The target is a Fur family transcriptional regulator from Lentilactobacillus.

Target sequence: MPAAIEQATKVLKENNFKITKQRRAMIEFLVGTATHKFVEVTSIDDFMRKTFPNMSHNTIYRNISEFANLGIVERQVQGDRASVKFQCDFQHEHHHHFICSNCGKVIELKDCPLSPEITSQLAGCEVTGHLFQIYGLCPQCVNLMNN

Starting antibody Fv, with each chain numbered sequentially: VH: EVQLQQSGPELVQPGASVKISCKTSGYSFTFDDIHWVKQSHGKSLEWIGGIYTGIDLVSYKQSFKDKATLTVDKSSSTAYMELNSLTSEDSAVYYCATGEFGYWGQGTLVTVSA VL: DILLTQSPAILSVSPGERVSFSCRASQSVSNNLHWFQQRINGSPRLLIEYASTLASGIPSRFSGSGSGTDFTLTINSVESEDIADYYCQQDGNFPITFGSGTKLEIK

Modelled complex:
Amino acid sequence: MPAAIEQATKVLKENNFKITKQRRAMIEFLVGTATHKFVEVTSIDDFMRKTFPNMSHNTIYRNISEFANLGIVERQVQGDRASVKFQCDFQHEHHHHFICSNCGKVIELKDCPLSPEITSQLAGCEVTGHLFQIYGLCPQCVNLMNN
Amino acid sequence: EVQLQQSGPELVQPGASVKISCKTSGYSFTFDDIHWVKQSHGKSLEWIGGIYTGIDLVSYKQSFKDKATLTVDKSSSTAYMELNSLTSEDSAVYYCATGEFGYWGQGTLVTVSA
Amino acid sequence: DILLTQSPAILSVSPGERVSFSCRASQSVSNNLHWFQQRINGSPRLLIEYASTLASGIPSRFSGSGSGTDFTLTINSVESEDIADYYCQQDGNFPITFGSGTKLEIK
């Protein structure tokens, strides 16, 4: 836990962001609640407003967006709802996930789907990262639907 | 130096659509939210909506939810607002803003002719 | 929606005078209240953020005060370039809203 917080703090400092009490509290909340699961932005907002009653919704949403742009969190958007998950591996921008559409459970996939057939279409390009996500129902949710 | 350059004035007929661009330079587009503001002649400023680019979330004022569509093109550092089904009530100057409203575009005049 | 009421609609003062602009919110916005200047044919310009923090590049004759529902922008010694419309804005709650504006005139 402290190592993940320090890694996120380092990313913020390297990009010229101040380490405010608010940003640190948001990181701590995300590490505690969103390491293995996507958490809705509204839940983060509720926590931050409870902890810092004077903090505006606009500032909270902006801070979450900044964290996503810096790779501190991963984003998922469905309609007008947004969710984020805390980044466990700051050394890689290659994330391969299965995401349960019903309960939000995340299963990490180790194998990279990027193949020579795909990369050959990018001749002359510099690839800096990719995102690969599979959506479906986890085993528990499949069992619920079958009953 | 941070600049927000908006597309030029539009003269359009009722019922048409218009798409206004807001190109940013000298600023990290990927680290900020882009907001759009309407100002009718001789009147106050009215927030239309904002796009939070890191999470691809758009928040609209309810009265603009069916009128405006906010998008971004990160590769060109350009934000867009499309206004549909234009009426004379949509005639206004439209601004884009970013950097916690510290940076504003020059405004785009939209005139909907009768 | 949070209504921001600015008063008066027009302020007319002599150069060098102190002037104050009022902004009243229909419900508390804490310190999430910001002030903007708009000169004729110009874009809005951020003056004060978070009720009292002077924005970068803004002259020290501008200051802001207040919290909750009652906010004040003050110019300690008005100069001719201060002829403009002045708006308050809140972003504490969505939707973001602006006040009706106060026009500053120089006698």
């Amino acid at each position: 836990m402290p190592a993940a917080i320090e890694q996120a703090t380092k990313v913020l400092k390297e990009n010229n962001f101040k380490i405010t009490k608010q940003r640190r509290a948001m990181i701590e909340f995300l590490v505690g609640t969103a390491t293995h699961k996507f958490v809705e932005v509204t839940s983060i907002d509720d926590f931050m407003r409870k902890t810092f009653p004077n903090m505006s919704h606009n500032t909270i949403y902006r801070n979450i967006s900044e964290f996503a742009n810096l790779g501190i969190v991963e984003r998922q958007v469905q309609g007008d709802r947004a969710s984020v998950k805390f980044q466990c591996d700051f050394q890689h921008e290659h994330h391969h996930h299965f995401i349960c559409s019903n309960c939000g459970k995340v299963i990490e996939l180790k194998d990279c789907p990027l193949s020579p057939e795909i990369t050959s279409q990018l001749a002359g390009c510099e690839v800096t990262g990719h995102l690969f996500q599979i959506y479906g129902l986890c085993p528990q949710c499949v069992n619920l639907m079958n009953n | 130096e941070v600049q927000l350059q908006q597309s030029g004035p539009e003269l359009v007929q009722p019922g048409a659509s218009v798409k206004i661009s807001c190109k940013t330079s000298g600023y990290s587009f990927t680290f900020d939210d882009i907001h759009w503001v309407k100002q009718s002649h001789g009147k106050s400023l009215e927030w239309i909506g904002g796009i939070y680019t890191g999470i691809d979330l758009v928040s609209y004022k309810q009265s603009f939810k069916d009128k405006a569509t906010l998008t971004v093109d990160k590769s060109s550092s350009t934000a867009y607002m499309e206004l549909n089904s234009l009426t004379s009530e949509d005639s206004a100057v439209y601004y884009c803003a970013t950097g916690e409203f510290g940076y504003w575009g020059q405004g785009t005049l939209v005139t909907v002719s009768a | 929606d949070i209504l921001l009421t600015q008063s008066p609609a027009i302020l007319s003062v002599s150069p060098g005078e102190r002037v104050s602009f009022s902004c009243r919110a229909s419900q508390s916005v804490s310190n999430n209240l910001h002030w903007f200047q708009q000169r004729i044919n110009g874009s809005p310009r951020l003056l004060i953020e978070y009720a009292s923090t002077l924005a970068s590049g803004i002259p020290s004759r501008f200051s802001g005060s207040g919290s909750g529902t009652d906010f004040t922008l003050t110019i300690n010694s008005v100069e001719s370039e201060d002829i403009a419309d002045y708006y308050c804005q809140q972003d504490g709650n969505f939707p973001i809203t602006f006040g009706s504006g106060t026009k500053l005139e120089i006698k």

Nothing here has been assayed: all structures and effects on binding are a model's predictions.

Q: What happens when we mutate VL glycine 92 to phenylalanine, in CDR-L3?

A: Predicted binding is greatly improved. Gly92 offers only a backbone hydrogen bond to the target's His57. Phe92 keeps it, adds another from its backbone to target Arg49, and lies against Arg49 and the target loop from Pro53 to Ser56. VH Asp56 also settles against target Arg75. The ring probably covers surface that glycine leaves bare. This candidate becomes the parent sequence.

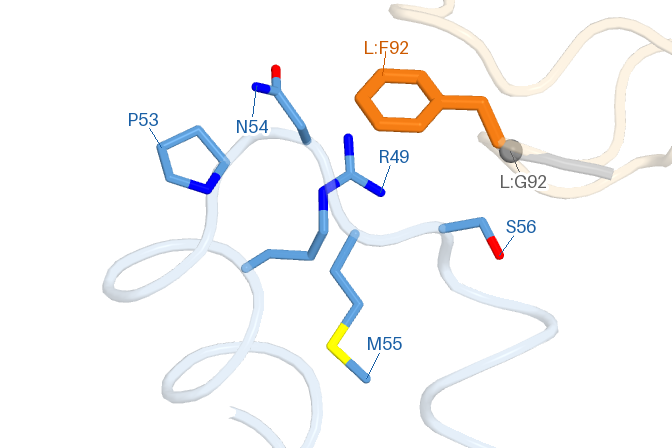
VL glycine 92 to phenylalanine, with the old residue in gray, the new in orange, and target Arg49 and Pro53 to Ser56 in blue. These views use one predicted model apiece and draw its polar contacts as dashes; a bond that most other predictions lack is treated as absent in the text.

Q: What about VL phenylalanine 94 to tyrosine, in the same loop?

A: It ranks far worse. Phe94 nestles against target His57, Asn58 and Tyr61, whereas the tyrosine candidate cannot be placed reliably. There may be no room for the hydroxyl, though we have no contacts to confirm that. Phe94 stays.

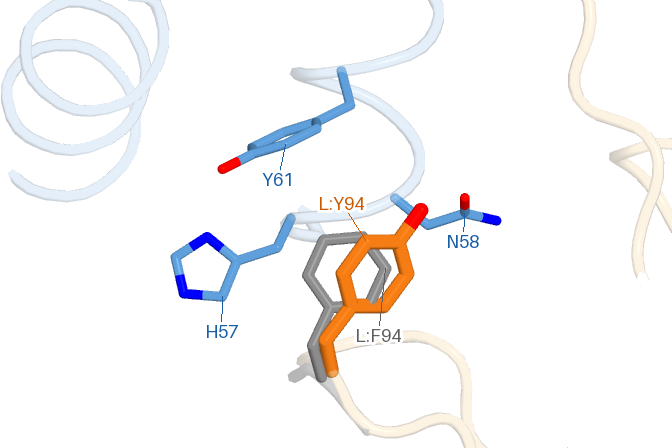
VL phenylalanine 94 to tyrosine, overlaid on the parent pose beside target His57, Asn58 and Tyr61.

Q: How do VL asparagine 32 to histidine and VL isoleucine 96 to leucine fare together?

A: The candidate is a poorer predicted binder, and both mutations are dropped. In CDR-L1, His32 bonds to the backbone of target Asn54 and rests on Ser56, just as asparagine does. In CDR-L3, either residue at 96 only grazes target Asn58. Elsewhere, VH Phe31 gains contact with target Leu70 while VH Asp56 loses its packing on target Arg75. These shifts neither clearly explain the loss nor single out one mutation.

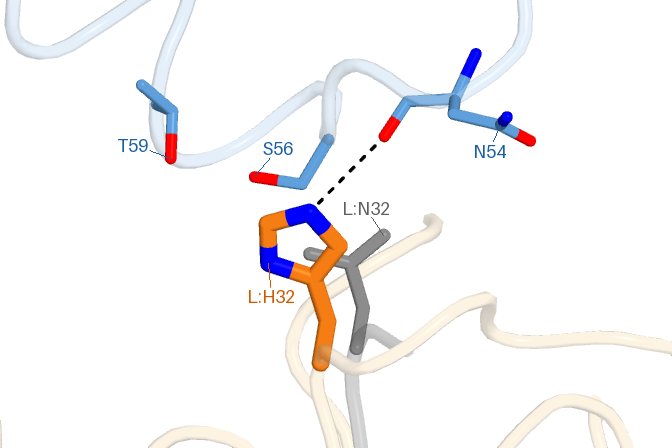
VL asparagine 32 to histidine, near target Asn54, Ser56 and Thr59.

Q: What does VL serine 30 to isoleucine do in CDR-L1?

A: Predicted binding is sharply reduced, so the parent sequence stands. Ser30 sits against target Asn54, but with isoleucine the model finds no dependable arrangement for the complex. A bulky, branched side chain may fit badly beside this polar loop residue.

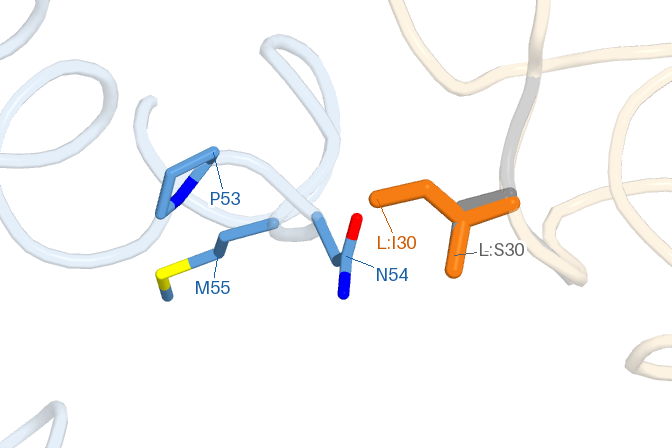
VL serine 30 to isoleucine, overlaid on the parent pose beside target Pro53, Asn54 and Met55.

Q: And VH tyrosine 52 to arginine, paired with VL isoleucine 96 to valine?

A: This candidate ranks far worse and is set aside. Tyr52, in CDR-H2, hydrogen-bonds to target Asn58 and leans on Tyr61 and Arg62, while VL Ile96 hardly reaches that asparagine. The new pose is too uncertain to read. Trading a ring for a positive charge near target Arg62 is a plausible cause, but the valine could contribute too.

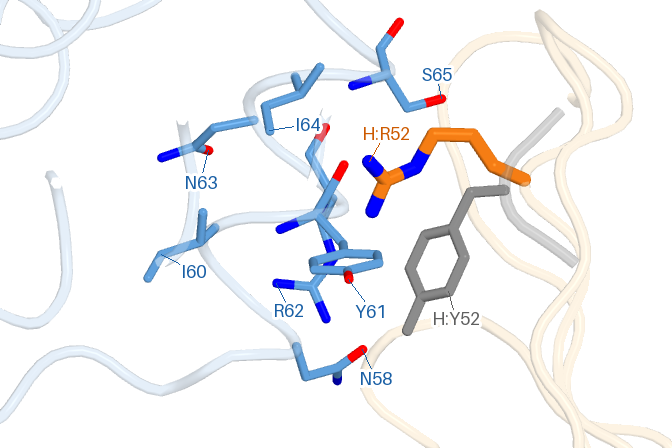
VH tyrosine 52 to arginine, overlaid on the parent pose near target Asn58, Tyr61, Arg62 and Ser65.

Q: How does CDR-L3 respond to VL asparagine 93 to tyrosine?

A: The result is a much poorer predicted binder. Asn93 hydrogen-bonds to target Arg49 and packs against His57, while tyrosine merely brushes both. The short amide seems to have a reach and geometry that the ring cannot copy, and we keep it.

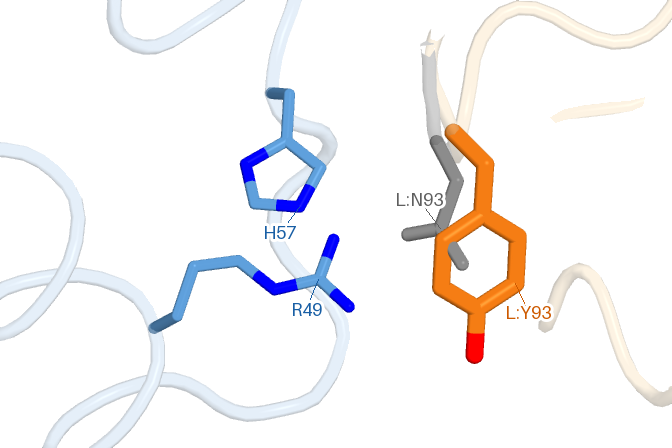
VL asparagine 93 to tyrosine, with target Arg49 and His57.

Q: What comes of VL aspartate 91 to threonine?

A: Predicted binding is reduced. Asp91, also in CDR-L3, sits against target Asn58 and hydrogen-bonds to it. Threonine only skims target Ser56, His57 and Asn58, perhaps because its hydroxyl falls short. A new salt bridge from VH Asp32 to target Arg62 and contact between VH Phe31 and target Leu70 do not make up the difference. Asp91 remains.

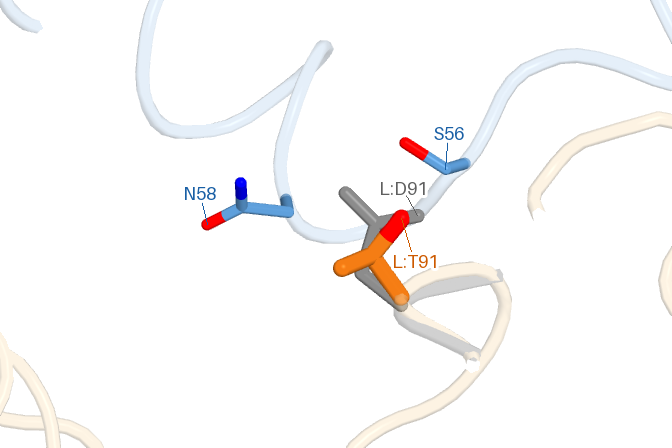
VL aspartate 91 to threonine, with target Ser56 and Asn58.

Q: What if we mutate VL phenylalanine 94 to isoleucine?

A: It ranks far worse and is discarded. Of the ring's contacts with target His57, Asn58 and Tyr61, only a faint touch on His57 survives, and VH Asp56 stops packing against target Arg75. Taken with the tyrosine result, this suggests that the site favors phenylalanine's particular shape, beyond simple hydrophobicity.

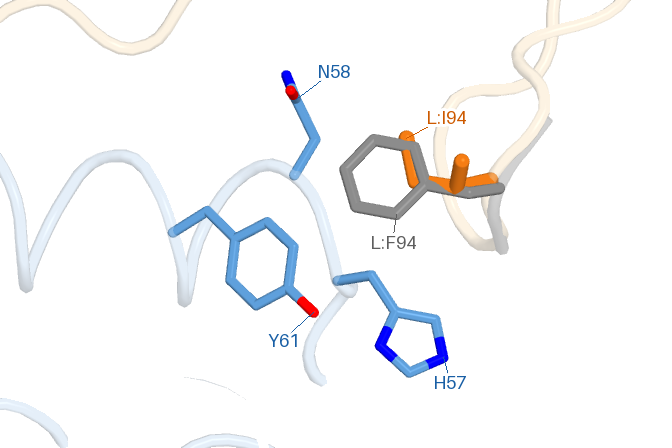
VL phenylalanine 94 to isoleucine, with target His57, Asn58 and Tyr61.

Q: How about VL serine 30 to glycine together with VL phenylalanine 92 to tyrosine?

A: The pair gives a better predicted binder and becomes the parent sequence. Gly30 gives up most of serine's contact with target Asn54. Tyr92 retains the backbone bonds and most of the ring's packing, adds a side-chain hydrogen bond to target Arg49, and exchanges packing on target Pro53 for a bond to its backbone. This candidate alone cannot tell us which mutation matters.

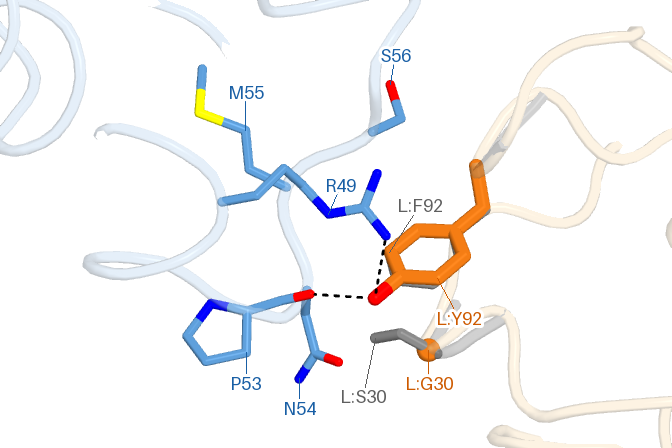
VL phenylalanine 92 to tyrosine and serine 30 to glycine, with target Arg49 and Pro53 to Ser56.

Q: What happens if we revert VL tyrosine 92 to phenylalanine, keeping Gly30?

A: Predicted binding is essentially unchanged. The hydroxyl's bonds disappear, packing on target Pro53 returns, and the backbone of VH Thr30 bonds to target Asn69. With the rings about equal, the previous gain probably owes more to VL Gly30, whose small size or flexibility may ease the fit. The parent sequence keeps Tyr92.

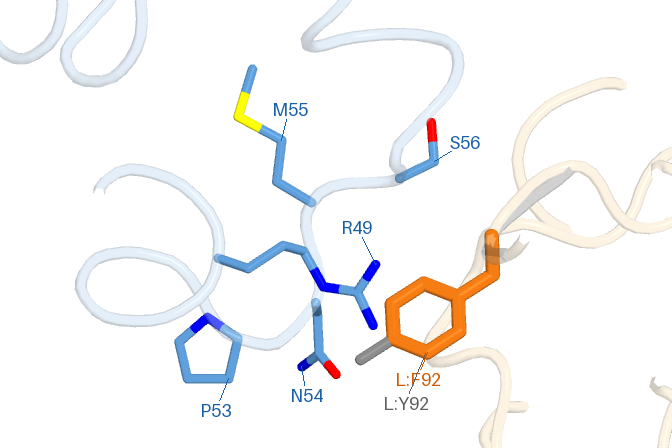
VL tyrosine 92 to phenylalanine, with target Arg49 and Pro53 to Ser56.

Q: And VL tyrosine 92 to arginine?

A: This is a far poorer predicted binder, so tyrosine stays. Arginine preserves the hydrogen bonds involving backbone atoms, but loses the packing on target Asn54 and Met55 and the side-chain bond to Arg49. It also brings a positive charge close to that target arginine. Repulsion and lost ring contact probably both count.

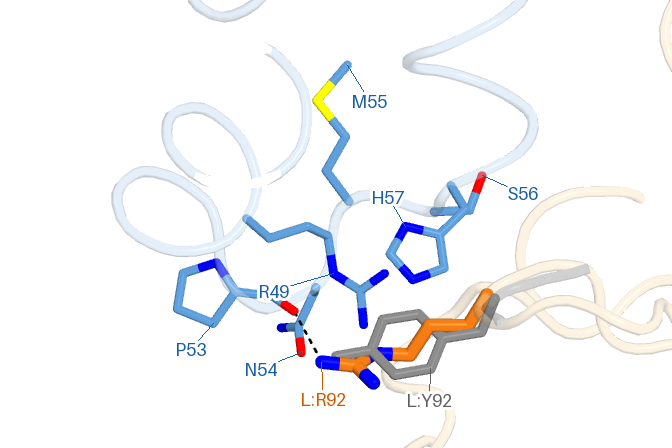
VL tyrosine 92 to arginine, with target Arg49 and Pro53 to His57.

Q: What does VH threonine 30 to lysine do in CDR-H1?

A: It ranks better and joins the parent sequence. Thr30 has no consistent partner, whereas the longer lysine lies against target Asn69. VH Asp33 trades packing on target Arg62 for a hydrogen bond to target Ser65, and both VH His35 and the backbone of VH Gly99 gain bonds to target Asn58. Some of the benefit may therefore come from VH settling differently.

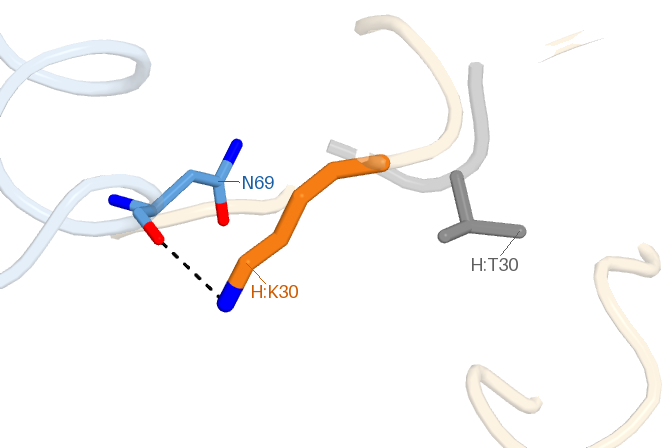
VH threonine 30 to lysine beside target Asn69, with the earlier binder overlaid on the new pose.

Q: How do VH phenylalanine 29 to isoleucine and VH tyrosine 52 to glutamate fare together?

A: Predicted binding is greatly reduced, and neither is kept. In the parent sequence, Phe29 of CDR-H1 rests on target Asn15 and Leu70, and Tyr52 engages target Asn58, Tyr61 and Arg62. The candidate yields no trustworthy pose. Losing aromatic packing is a likely cause, but we cannot divide the blame between the mutations.

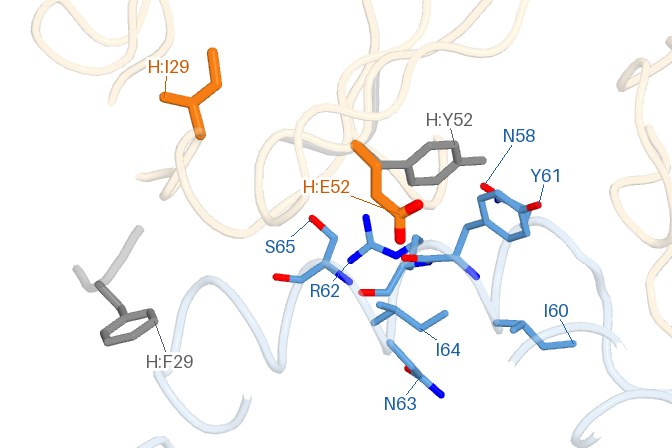
VH tyrosine 52 to glutamate and phenylalanine 29 to isoleucine, overlaid on the parent pose with target Asn58, Tyr61, Arg62 and Ser65.

Q: What about VL tyrosine 50 to glutamine, in CDR-L2?

A: It ranks about the same. Tyr50 only grazes target Thr59, and glutamine makes no lasting contact, so this position appears peripheral. VH Phe29 also loses its contact with target Asn15, at little apparent cost. The parent sequence is retained.

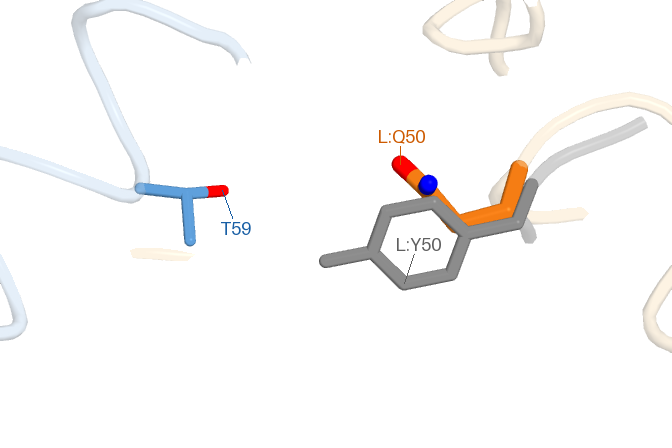
VL tyrosine 50 to glutamine, near target Thr59.

The best design overall carries VH threonine 30 to lysine, VL serine 30 to glycine and VL glycine 92 to tyrosine. It ranks far better than the start, and its interface is modelled with confidence.

Final sequence: VH: EVQLQQSGPELVQPGASVKISCKTSGYSFKFDDIHWVKQSHGKSLEWIGGIYTGIDLVSYKQSFKDKATLTVDKSSSTAYMELNSLTSEDSAVYYCATGEFGYWGQGTLVTVSA VL: DILLTQSPAILSVSPGERVSFSCRASQSVGNNLHWFQQRINGSPRLLIEYASTLASGIPSRFSGSGSGTDFTLTINSVESEDIADYYCQQDYNFPITFGSGTKLEIK

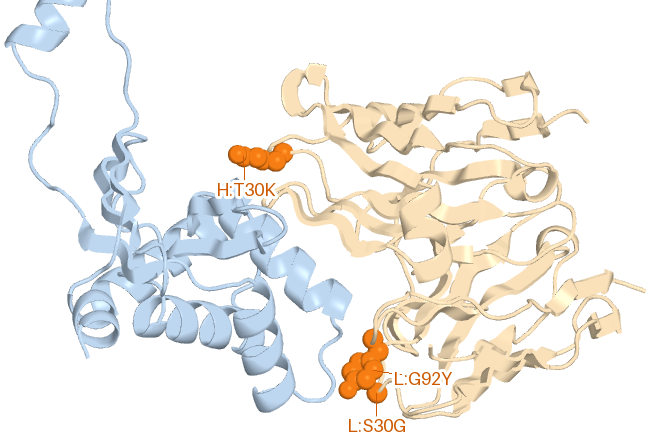
The whole final complex, with the target in pale blue, the binder in pale orange and side chains that differ from the start as orange spheres.

The predictions favor an interface built around CDR-L3. They prefer phenylalanine or tyrosine at VL 92 to cover target Arg49 and the Pro53 to Ser56 loop, and phenylalanine at VL 94 against target His57, Asn58 and Tyr61. Beside these rings they favor short polar side chains, with VL Asp91 bonding to target Asn58 and VL Asn93 to target Arg49. Glycine appears to suit VL 30, and lysine suits VH 30. VH Tyr52 looks worth keeping, although it is only ever mutated alongside another residue.

The same predictions argue against a positive charge at VL 92, a bulky branched residue at VL 30, tyrosine or isoleucine at VL 94, and replacements that sacrifice the hydrogen bonds of VL 91 and 93.